Mutating an antibody Fv against the head-tail adaptor protein

Target, the head-tail adaptor protein: MDAGKLDTRVEVRRLTKTADTYGGYTSTTATASTIWAYKRETSGDISQENGKRRRELDIELIVRQKTADTILNTDLLKIENVSGEYRINGKFESDYKYFTTIKATKID

Starting Fv, with VH and VL each numbered sequentially: VH: EVQLVESGGGLVQPGGSLRLSCAASGYTFSDAAINWVRQAPGKGLEWVGWISPSLGTATYAADFKRRFTFSLDTSKSTAYLQMNSLRAEDTAVYYCAKEASPGSSSRGSMDVWGQGTLVTVSS VL: DIQMTQSPSSLSASVGDRVTITCSASQDIWFLLNWYQQKPGKAPKVLIYFADNLASGVPSRFSGSGSGTDFTLTISSLQPEDFATYYCQQYDDPPYTFGQGTKVEIK

All structures and changes in binding described here are predictions from a computational model, not experimental observations.

Step 1. VH S54->Y is disfavored by the calculation. In CDR-H2, the serine rests against target N81 and hydrogen-bonds to its backbone. The tyrosine variant has no reliable pose, so crowding by the ring is only a guess. The starting design remains the reference, the best so far and the basis for the next mutation.

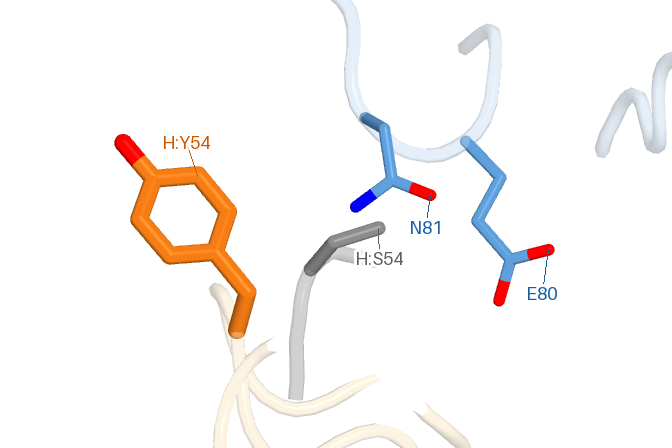
VH S54->Y beside target E80 and N81, with the old side chain gray, the new one orange and target residues blue. Throughout, dashed lines are the polar contacts of just the one model drawn; the text goes by what most predictions agree on, which may be fewer bonds.

Step 2. The calculation disfavors VH W50->D + VH E99->W + VH R107->E + VL D93->P. In the reference, VH W50 lies against target R9 and T34, while VH E99 and R107 in CDR-H3 form salt bridges with target R9 and E80, respectively. The variant cannot be placed with confidence. Breaking both charge pairs is a plausible cause, though no mutation is isolated.

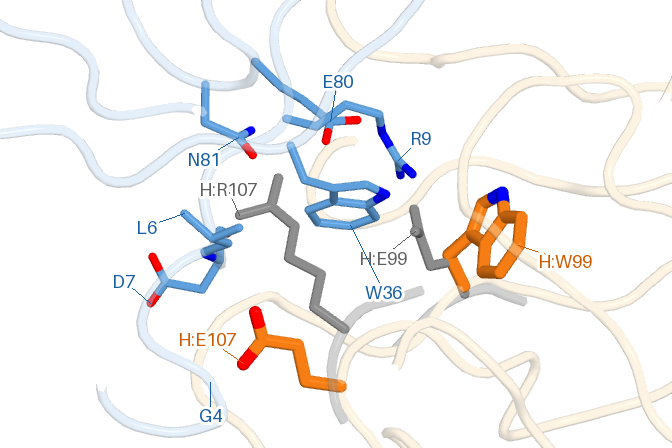
VH R107->E and VH E99->W with nearby target residues, including R9, W36 and E80.

Step 3. VH S30->H + VH E99->R + VH R107->T + VL L32->W is also disfavored. VH S30 and VL L32 only graze the target, so suspicion falls on CDR-H3: arginine would face the like charge of target R9, and threonine cannot form a salt bridge with target E80. There is no dependable pose to confirm this.

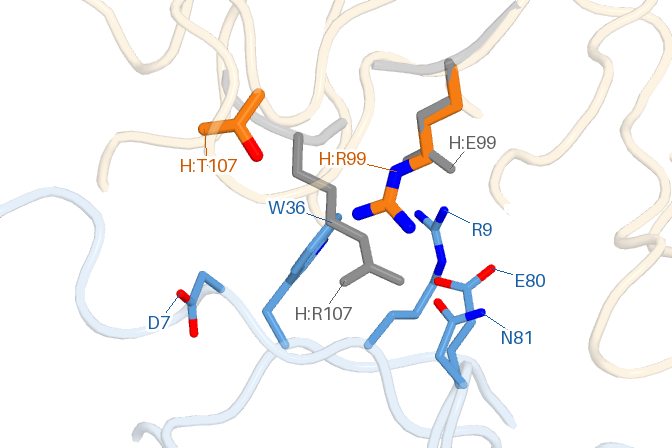
VH R107->T and VH E99->R near target D7, R9, W36 and E80.

Step 4. VH S54->D is favored by the calculation and becomes the reference. Aspartate keeps the contact and backbone hydrogen bond with target N81 and adds packing against target E80. A short polar side chain seems to fit here. The contacts explain the gain only partly, since two acids are now neighbors and hydrogen bonds are lost from VH T57 to target E11 and from VH R107 to target N81.

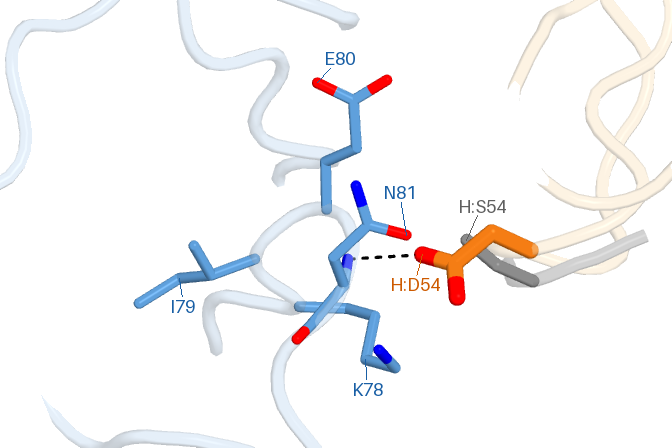
VH S54->D alongside target K78, I79, E80 and N81.

Step 5. VH E99->K + VH P102->G + VH G108->A + VL L32->A is strongly disfavored. Of the original residues, only VH E99 makes a substantial contact, its salt bridge with target R9. Lysine would repel that arginine, and the proline and glycine replacements may reshape CDR-H3, but the variant's placement is uncertain.

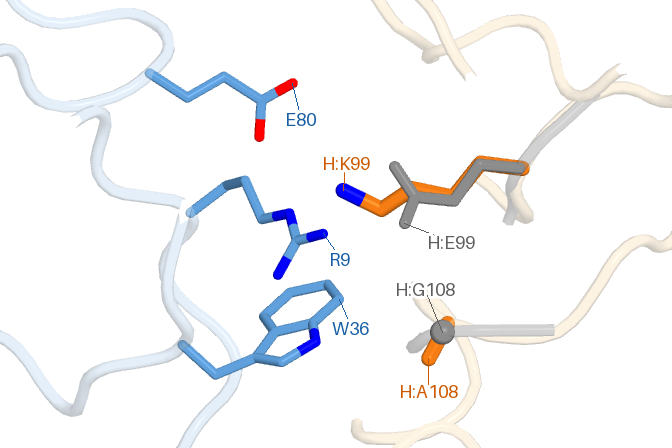
VH E99->K and VH G108->A with target R9, W36 and E80.

Step 6. The calculation strongly disfavors VH L55->V + VH G108->Q + VL D28->Y + VL D92->L. In the reference, VL D28 pairs with target R64, VL D92 pairs with target R64 and K66, and VH L55 leans on target K78 and E80. No trustworthy pose emerges. Removing both acids from this basic patch may be the main cost.

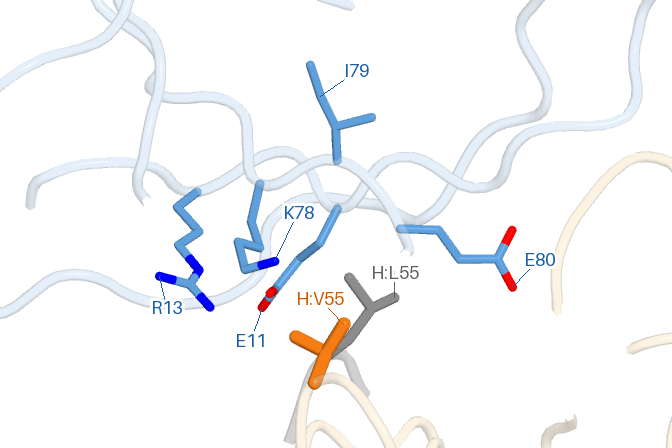
VH L55->V near target E11, R13, K78 and E80.

Step 7. VH D54->Q + VH R107->I is disfavored by a wide margin. Isoleucine can reproduce neither the arginine's salt bridge with target E80 nor its hydrogen bond to the backbone of target D7. Glutamine may be too long to keep the bond to the target N81 backbone. The new contacts are uncertain, and either mutation could be responsible.

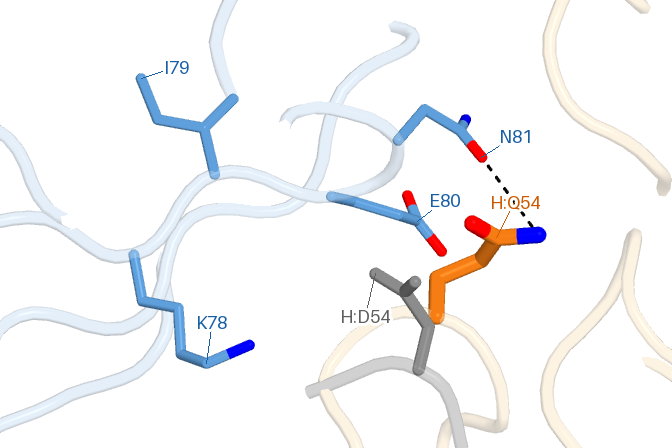
VH D54->Q next to target K78, I79, E80 and N81.

Step 8. VH L55->A + VL F50->V + VL D92->N + VL Y96->L is neither favored nor disfavored, and the reference stands. VH A55 no longer reaches target K78 and E80, VL V50 only brushes target A3, VL N92 lacks the salt bridges to target R64 and K66, and VL L96 lets go of target R9. VL P94 gains packing on target T34, but the contacts do not explain why so many losses are tolerated.

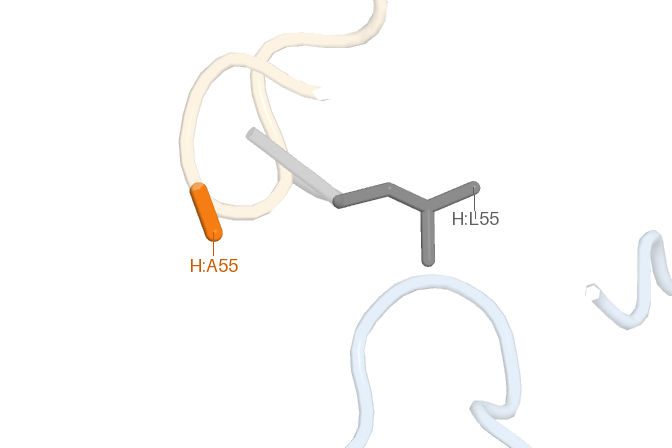
VH L55->A, with no target residue near enough to draw.

Step 9. The calculation is essentially indifferent to VL Y96->E, which is not kept. The CDR-L3 tyrosine lies against target R9 and hydrogen-bonds to it, whereas glutamate forms a salt bridge. These two ways of engaging an arginine appear roughly equivalent here.

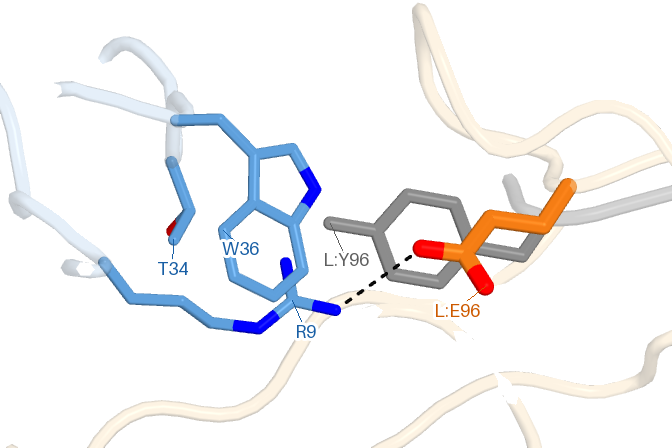
VL Y96->E with target R9, T34 and W36.

Step 10. VH T57->Y is strongly disfavored. The CDR-H2 threonine sits against E11 on a target strand, and the variant yields no reliable pose. There may simply be too little room for an aromatic ring.

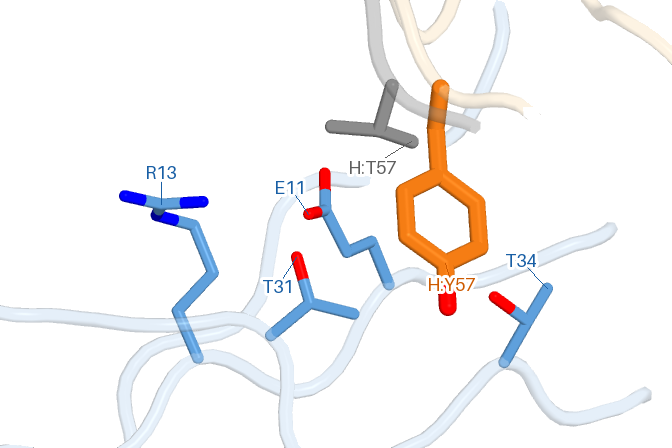
VH T57->Y near target E11, R13, T31 and T34.

Step 11. The calculation favors VH L55->E, and it is carried forward. Leucine touches target K78 and E80. Glutamate keeps the first contact and adds a salt bridge with target R13. That charge pair probably outweighs the packing lost between VH W50 and target T34 and between VH D54 and target N81.

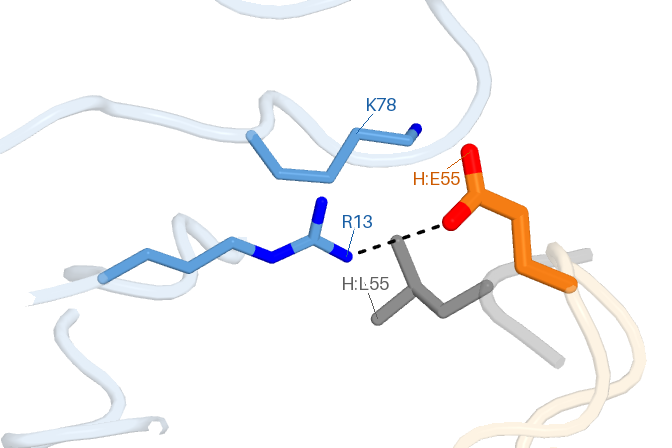
VH L55->E beside target R13 and K78.

Step 12. VL D93->E + VL P94->F is favored, and both CDR-L3 mutations join the reference. Where aspartate only skims target T34, the longer glutamate forms a salt bridge with target K66. Phenylalanine keeps proline's contact with target T34 and extends it to target R9, whose flat guanidinium group suits an aromatic neighbor. This step cannot divide the credit.

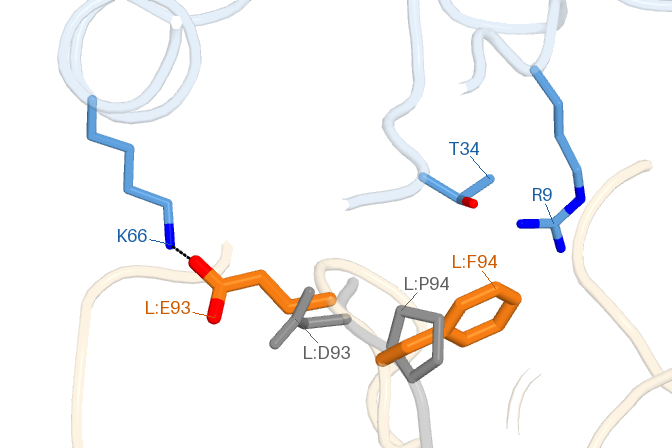
VL D93->E and VL P94->F with target R9, T34 and K66.

Step 13. VH E55->L is disfavored by the calculation, so glutamate stays. Leucine still touches target K78 but gives up the salt bridges that glutamate now makes with target R13 and K78. VH D54 also loses a bridge to target K78. Some packing returns elsewhere, apparently too little to compensate, in agreement with step 11.

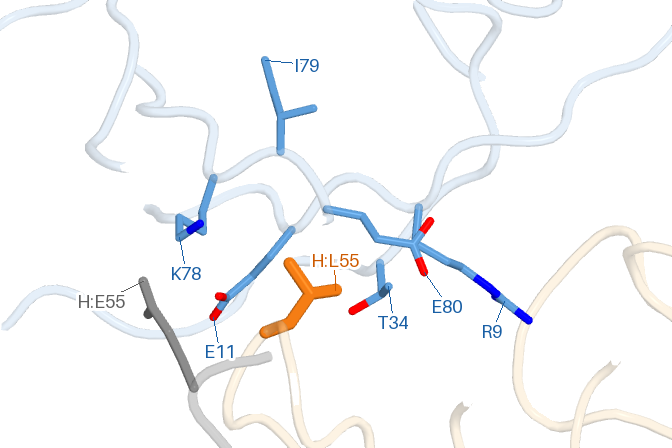
VH E55->L near target R9, E11, K78 and E80.

Step 14. VH E55->L + VH P102->I + VL F31->L + VL N53->S is favored, and all four are carried forward. In CDR-H3, isoleucine settles against target E80 and N81, which proline hardly reaches. VH L55 trades salt bridges for packing on target K78 and E80. VL L31 makes no stable contact, and VL S53 just grazes target K5. Since leucine alone is disfavored, the gain presumably depends on its companions, with VH I102 the likeliest contributor, though it is not tested alone.

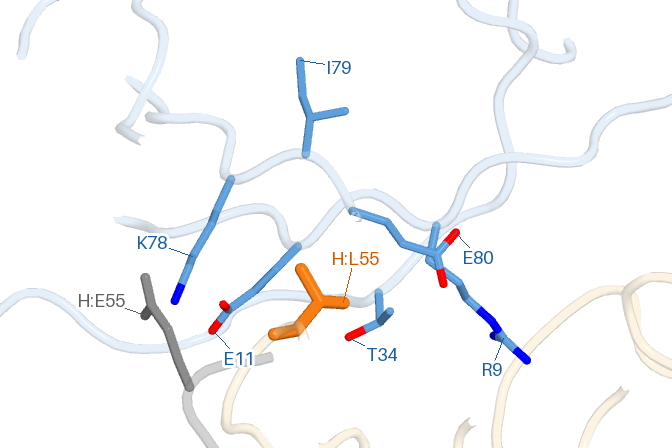
VH E55->L with surrounding target residues, including E11, K78, I79 and E80.

Step 15. The calculation strongly disfavors VH D54->H + VH T57->V + VL L32->Y + VL D92->T. The Fv adopts a different pose, with the new residues meeting target T105, N89, L72 and N73, respectively. Losing the aspartates that engage target N81 on one side and target R64 and K66 on the other may destabilize the original arrangement.

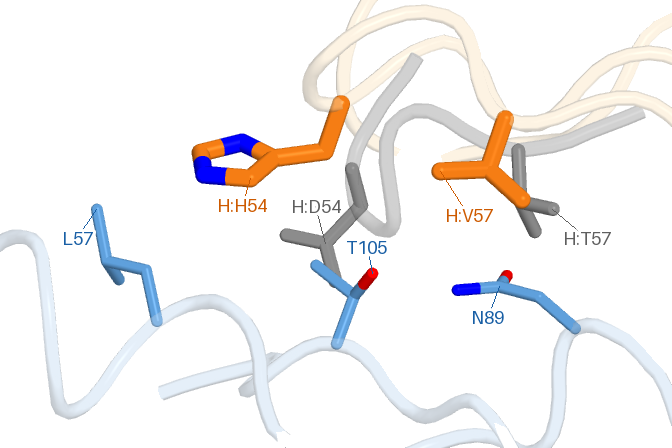
VH T57->V and VH D54->H with target L57, N89 and T105.

Step 16. VL F94->T is disfavored, and phenylalanine is retained. The ring covers target R9 and T34, whereas the smaller threonine makes no lasting contact. This single mutation suggests that the ring's packing contributes in its own right.

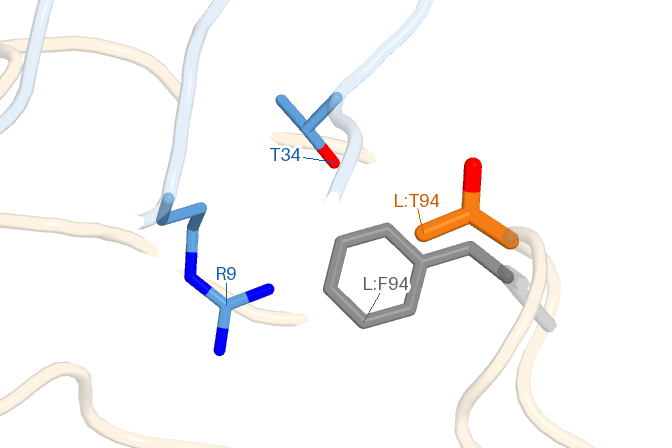
VL F94->T beside target R9 and T34.

Step 17. VL Y91->I comes out about even in the calculation, leaving the reference unchanged. Isoleucine loses the ring's packing on target W36 but keeps the hydrogen bond, which comes from the binder's backbone. New contacts from VL W30 and L31 to target A3 may offset the loss.

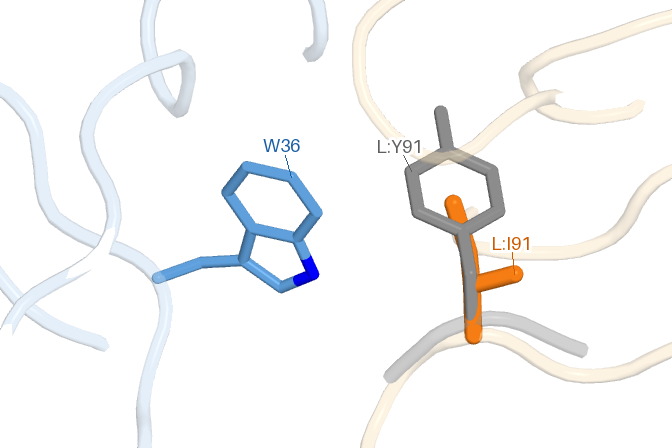
VL Y91->I next to target W36.

The best design overall comes from step 14, and the calculation strongly favors it over the start. It carries VH S54->D + VH P102->I + VL F31->L + VL N53->S + VL D93->E + VL P94->F, and its interface is predicted with confidence.

Final design: VH: EVQLVESGGGLVQPGGSLRLSCAASGYTFSDAAINWVRQAPGKGLEWVGWISPDLGTATYAADFKRRFTFSLDTSKSTAYLQMNSLRAEDTAVYYCAKEASIGSSSRGSMDVWGQGTLVTVSS VL: DIQMTQSPSSLSASVGDRVTITCSASQDIWLLLNWYQQKPGKAPKVLIYFADSLASGVPSRFSGSGSGTDFTLTISSLQPEDFATYYCQQYDEFPYTFGQGTKVEIK

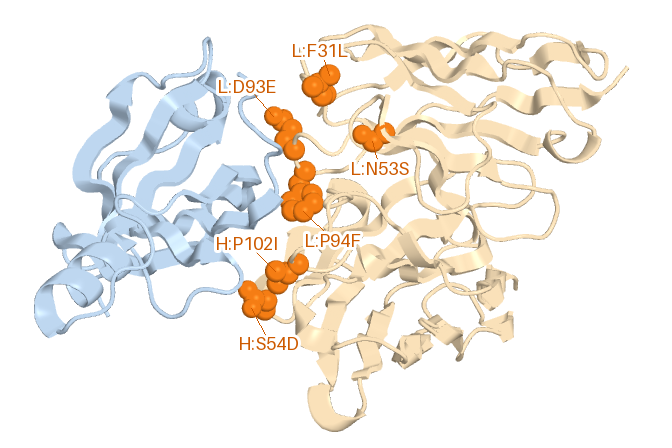
The whole final complex, with the target pale blue, the binder pale orange and side chains that differ from the start as orange spheres.

Against this target, the predictions favor complementary charges supported by aromatic packing. Acids at VL 28, 92 and 93 meet target R64 and K66, VH E99 pairs with target R9, and VH R107 pairs with target E80 while lying against target W36. The rings of VH W50 and VL F94 cover target R9 and T34. VL W30, never varied, covers target L6, R64 and F99.

Around target E80 and N81, the predictions favor a short aspartate at VH 54 and, less certainly, a hydrophobic isoleucine at VH 102. At VH 55, glutamate is favored over leucine in direct comparisons, although the final design has leucine and glutamate is untested in that background. VL 91 tolerates isoleucine, and VL 96 tolerates glutamate.

The predictions argue against bulky tyrosine at VH 54 or 57 and against shrinking VL F94 to threonine. On the weaker evidence of combined mutations, they also disfavor removing or reversing the charges at VH 99 and 107, or replacing the acids at VL 28 and 92 together.